Reshaping an antibody against a LysR-type helix-turn-helix domain

An arginine on one of the target's helices reaches toward two acidic side chains of the starting antibody, with aromatic residues and a second arginine elsewhere in the site. The target is an HTH lysR-type domain-containing protein from Burkholderiales, possibly just one domain of it, and the binder is an antibody Fv.

Target sequence: MSPGFSYRHLYYFWVVAKEGGMARAAERLGMAVQTVSTQVRELERSLGYALLKPAGRGVVLTDAGLAAMRQAEQIFQRACQKFCV

Starting design: VH: QVQLQESGPGLVKPSETLSLTCTVSGGSSSNLLVSWVRQPPGKGLEWIGYISDSGNTNYNPSLKSRLTISVDMSKSQFSLTLSSATAADTAVYYCARIDQISGGGTMEYWGQGTLVTVSS VL: DIVMTQSPLSLPVTPGEPASISCRSSQSLQFSEGLYLLAWYLQKPGQSPQLLIYLADLRASGVPDRFSGSGSGTDFTLKISRVEAEDVGVYYCMQALQPPYTFGQGTRLEIK

All structures and binding changes here are computed, and none has been tested experimentally. Numbering runs sequentially along each chain, not by an antibody scheme. Binder residues are marked heavy or light, and unmarked residues belong to the target. Each mutant is compared with the current lead, initially the starting design.

What does light G34D do, given that this CDR-L1 glycine hydrogen-bonds to Arg8 through its backbone? Computed binding holds steady, and the swap is set aside. The aspartate adds hydrogen bonds to Ser6 and the Arg8 backbone, perhaps only repaying the cost of shedding water.

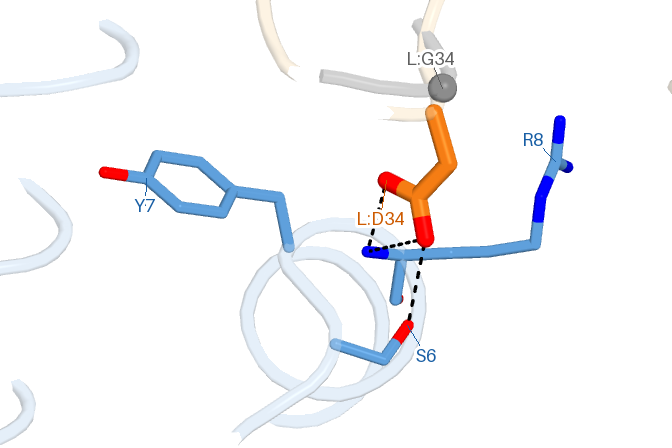
Light G34D is shown with the old residue gray, the new one orange, and target Ser6, Tyr7 and Arg8 blue. Only one of the repeated predictions is pictured each time, with dashes for its possible hydrogen bonds; the discussion ignores those that don't recur across predictions.

What if heavy S102R comes with light F31Y/E33D/G34D? Heavy Ser102 has no steady partner, light Phe31 lies against Ile75, Phe76, Arg78 and Ala79, light Glu33 meets Tyr7, and light Gly34 bonds to Arg8. Computed binding goes up, making this the current lead. The pose shifts: heavy Arg102 bonds to the Arg28 backbone despite their like charges, light Tyr31 bonds to the Ile75 backbone, light Asp34 engages Ser6 and Arg8, and light Asp33 leaves Tyr7. The added hydrogen bonds may help, but no single swap can take the credit.

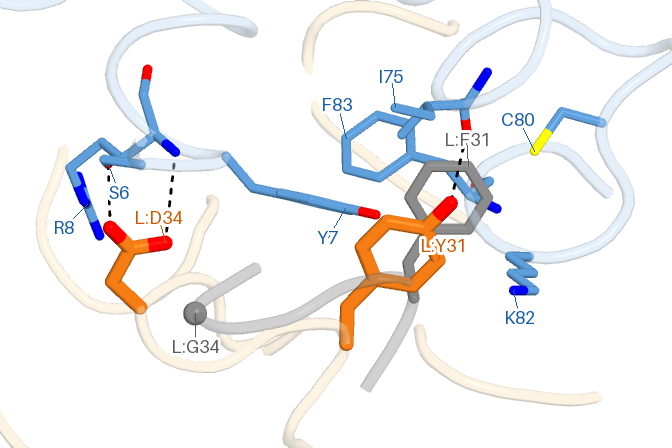
Light F31Y/G34D appears with target Ser6, Arg8, Ile75, Lys82 and Phe83.

Does heavy N31S matter, when this CDR-H1 asparagine only grazes Gln77 and Arg78? Computed binding is about the same, so the asparagine stays. Serine finds no lasting contact, and probably little was there to lose.

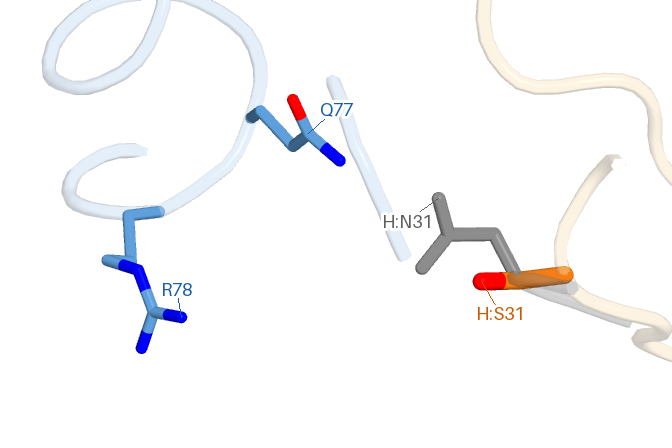
Heavy N31S is drawn beside target Gln77 and Arg78.

How does heavy R102D/G104V with light L35Y/L37I fare? Heavy Arg102 bonds to the Arg28 backbone, heavy Gly104 brushes Phe83, light Leu35 nestles among Tyr7, Arg8 and Phe76, and light Leu37 rests on Phe83. Computed binding goes down sharply. The mutant cannot be placed reliably on the target; crowding is plausible, but the culprit is unknown.

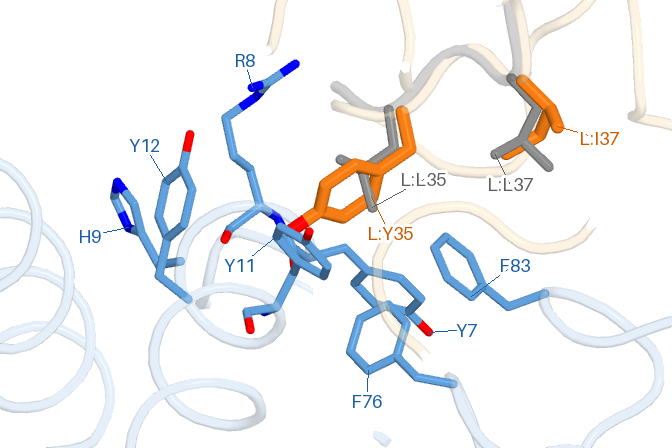
Light L35Y/L37I is laid onto the earlier pose, near target Tyr7, Arg8, Phe76 and Phe83.

What follows from heavy D99Y, at a CDR-H3 aspartate that forms a salt bridge with Arg28? Computed binding drops steeply, and no dependable pose emerges. Tyrosine removes the negative charge and adds bulk, either of which could disrupt the pairing with the arginine.

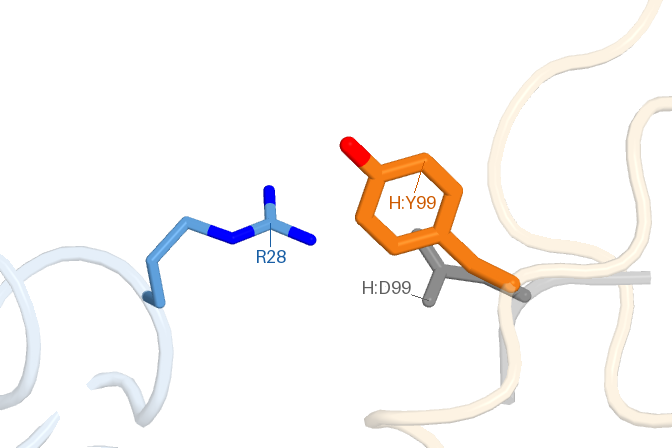
Heavy D99Y is shown with target Arg28.

What about heavy L33I/R102T with light Y54V/R59K? Heavy Leu33 lacks a steady contact, heavy Arg102 and light Tyr54 bond to the backbones of Arg28 and Leu29 respectively, and light Arg59 skims Leu29 and Gly30. The result is a large fall in computed binding, with the pose uncertain. Losing those neighboring hydrogen bonds could explain it, though the swaps are not tested separately.

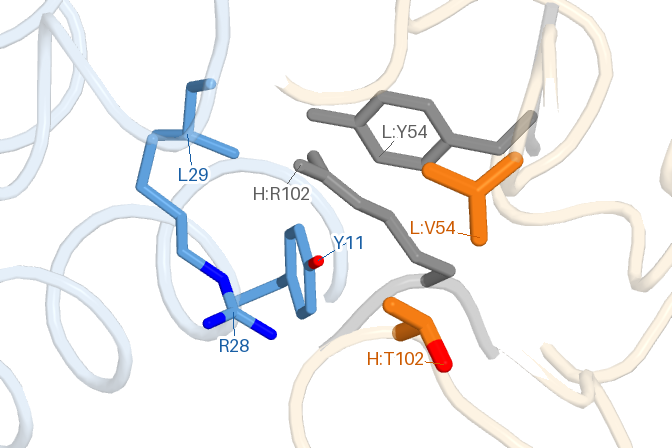
Heavy R102T and light Y54V appear with target Tyr11, Arg28 and Leu29.

Where does heavy N31D/S52T/G104F with light S61R lead? Heavy Asn31 grazes Gln77 and Arg78, heavy Ser52 has no regular partner, heavy Gly104 brushes Phe83, and light Ser61 bonds to the Glu27 backbone. Computed binding goes far down. Without a trustworthy pose, a phenyl ring overfilling the glycine's space is only one possible cause.

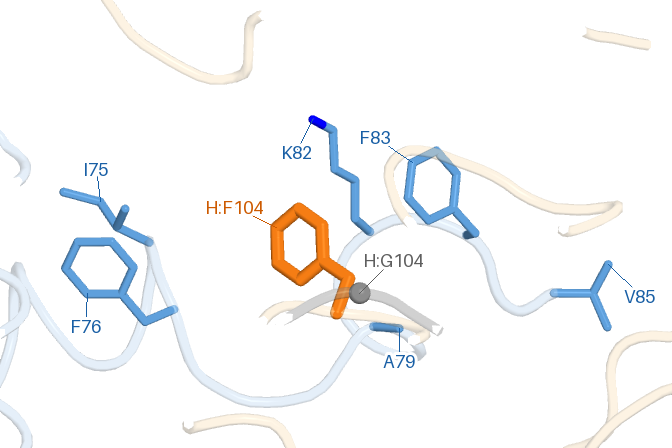
Heavy G104F is drawn near target Ile75, Phe76, Ala79 and Phe83.

What happens with light D34Y, where the aspartate hydrogen-bonds to Ser6 and Arg8? Computed binding falls a long way, and the complex has no clear arrangement. Since glycine and aspartate both serve here, the ring's size is a likelier problem than the lost charge.

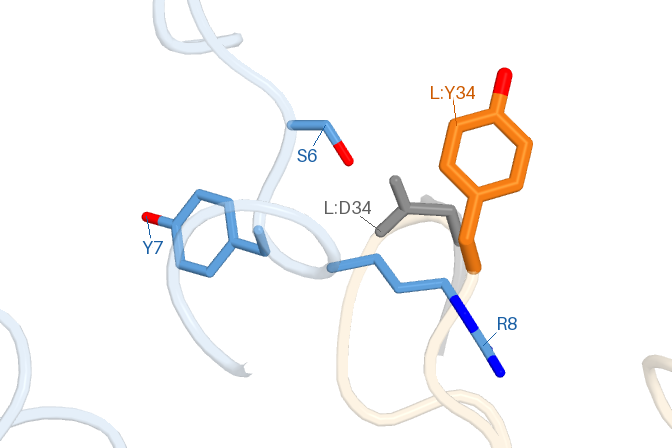
Light D34Y is shown beside target Ser6, Tyr7 and Arg8.

How does light S32G turn out, removing a side chain that leans on Tyr7? Computed binding rises, and the swap joins the current lead. Glycine hardly reaches Tyr7, but light Tyr31 now meets Tyr7 and Ala79, and light Asp33 bonds to the Tyr7 backbone, while light Asp34 loses its own backbone's bond to Arg8. Glycine's flexibility may let its neighbors settle closer.

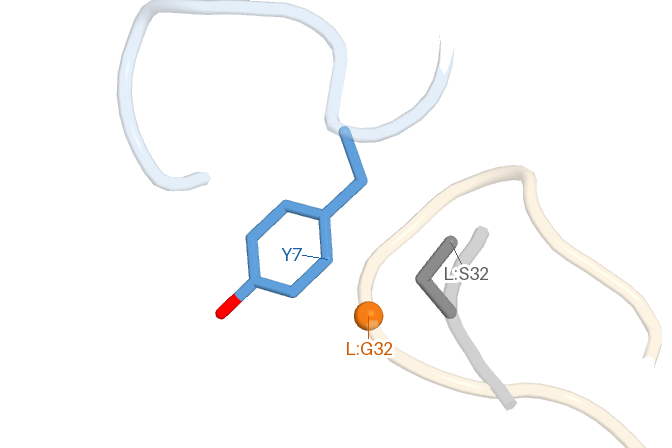
Light S32G appears next to target Tyr7.

What does heavy G103P change, at a glycine with no steady target contact? Computed binding scarcely moves, and glycine is kept. The proline and light Tyr54 both gain contact with Tyr11, and light Asp34 regains its backbone bond, but light Tyr31 leaves Ala79. Gains and costs may cancel.

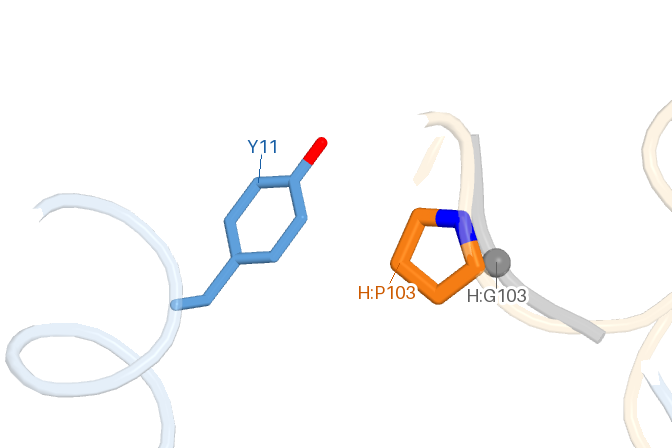
Heavy G103P is drawn with target Tyr11.

What comes of heavy I101F, where isoleucine lies against Trp14, Lys18 and Arg28 and its backbone bonds to Tyr11? Computed binding stays level, so isoleucine remains. Phenylalanine keeps those contacts and adds Val15, suggesting a surface that accepts either hydrophobic shape.

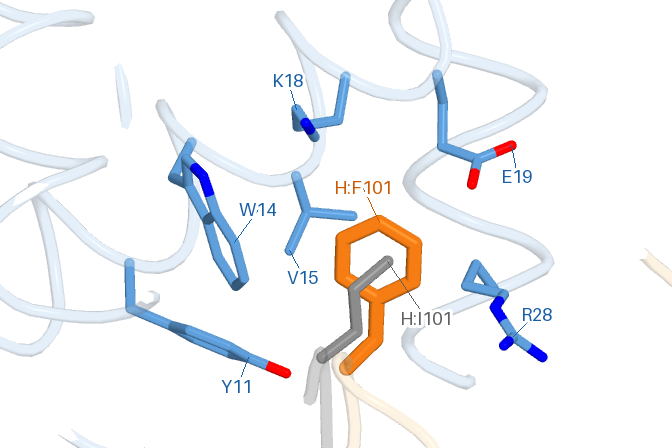
Heavy I101F is shown among target Tyr11, Trp14, Val15, Lys18 and Arg28.

And light L35W, at the leucine tucked against Tyr7, Arg8 and Phe76? Computed binding goes down heavily. Tryptophan trades Tyr7 for Tyr11, and light Asp33 loses its bond to the Tyr7 backbone. The larger ring probably pushes CDR-L1 out of its fit.

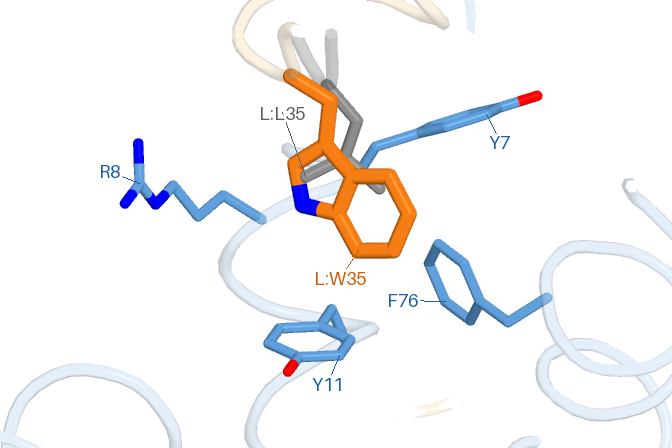
Light L35W appears with target Tyr7, Arg8, Tyr11 and Phe76.

What is the effect of heavy Q100K, at a glutamine resting on Cys80? Computed binding climbs greatly, and this mutant becomes the current lead. Lysine lies along Gln77 and bonds to the backbones of Arg78 and Ala79. Light Tyr31 gains a bond to Arg78 and, like light Leu37, meets Gln81, while heavy Glu108 loses its salt bridge to Arg28. Carbonyls exposed just past a helix's end suit a positive charge, which likely explains the gain.

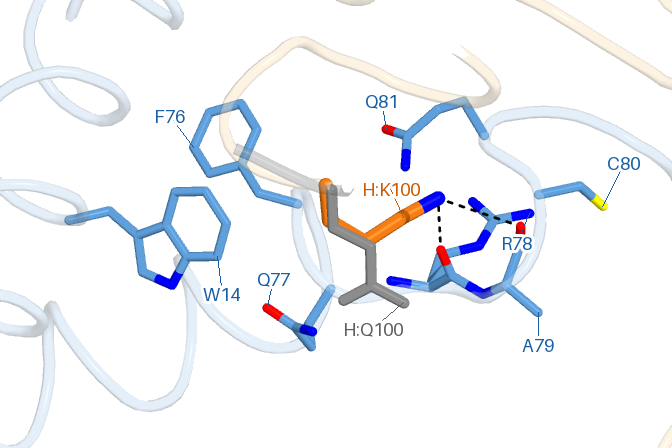
Heavy Q100K is drawn with target Gln77, Arg78, Ala79 and Cys80.

How does light L37Y compare, when the leucine touches Gln81? Computed binding goes down. Tyrosine still touches Gln81 and new contacts form nearby, but heavy Lys100 loses its bonds to the target backbone and light Tyr31 leaves Tyr7. Accommodating the ring seems to cost more than it returns.

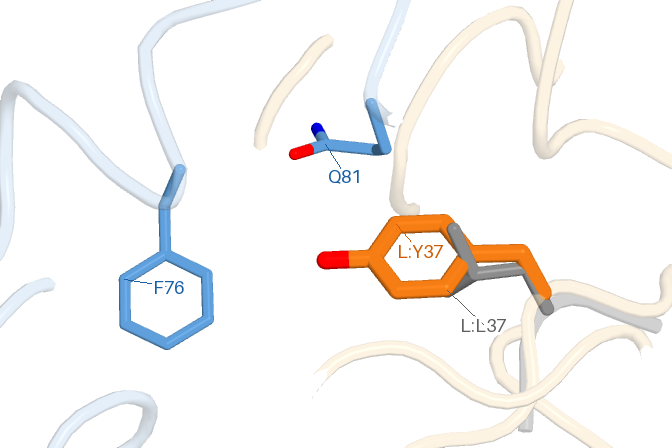
Light L37Y is shown near target Phe76 and Gln81.

What does heavy N31F bring, at an asparagine that now just brushes Gln77? Computed binding declines. Phenylalanine covers Gln77 and Arg78, and the heavy Glu108 salt bridge returns, but heavy Lys100 loses its bonds to Arg78 and Ala79, and light Tyr31 its bond to Arg78. Since serine is tolerated in an earlier mutant, bulk displacing those bonds is the likely cause.

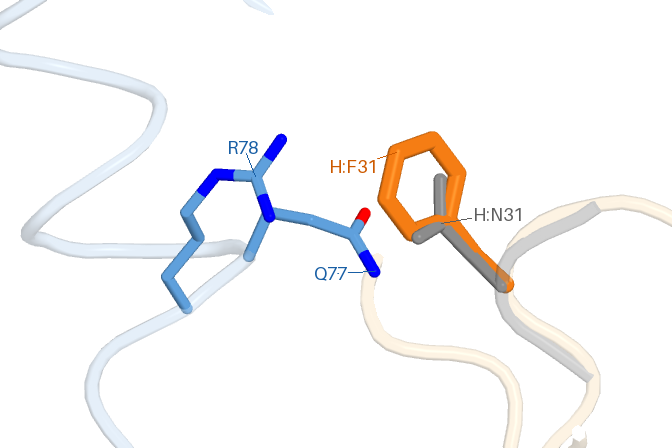
Heavy N31F appears beside target Gln77 and Arg78.

The best design overall carries heavy Q100K/S102R and light F31Y/S32G/E33D/G34D. Its computed binding is far above that of the start, and its interface is predicted with confidence.

Final design: VH: QVQLQESGPGLVKPSETLSLTCTVSGGSSSNLLVSWVRQPPGKGLEWIGYISDSGNTNYNPSLKSRLTISVDMSKSQFSLTLSSATAADTAVYYCARIDKIRGGGTMEYWGQGTLVTVSS VL: DIVMTQSPLSLPVTPGEPASISCRSSQSLQYGDDLYLLAWYLQKPGQSPQLLIYLADLRASGVPDRFSGSGSGTDFTLKISRVEAEDVGVYYCMQALQPPYTFGQGTRLEIK

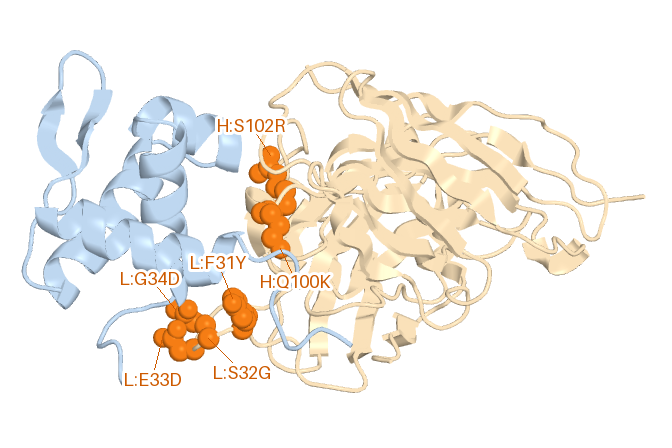
The whole final complex shows the target pale blue, the binder pale orange, and the changed side chains as orange spheres.

The predictions favor an interface carried by CDR-H3 and CDR-L1. On the heavy chain, that means aspartate at 99 for Arg28, lysine at 100 for the Arg78 and Ala79 backbone, and a hydrophobic side chain at 101 against Trp14. On the light chain, it means flexible glycine at 32, a small residue at 34 and leucines at 35 and 37. Light Tyr31, light Asp33, light Tyr54 and heavy Arg102 bond to target backbone, and light Asp57 pairs with Arg8, though their separate contributions are untested. The models disfavor aromatic rings at heavy 31 and 99 and at light 34, 35 and 37, and they disfavor extra packing that comes at the expense of heavy Lys100's hydrogen bonds.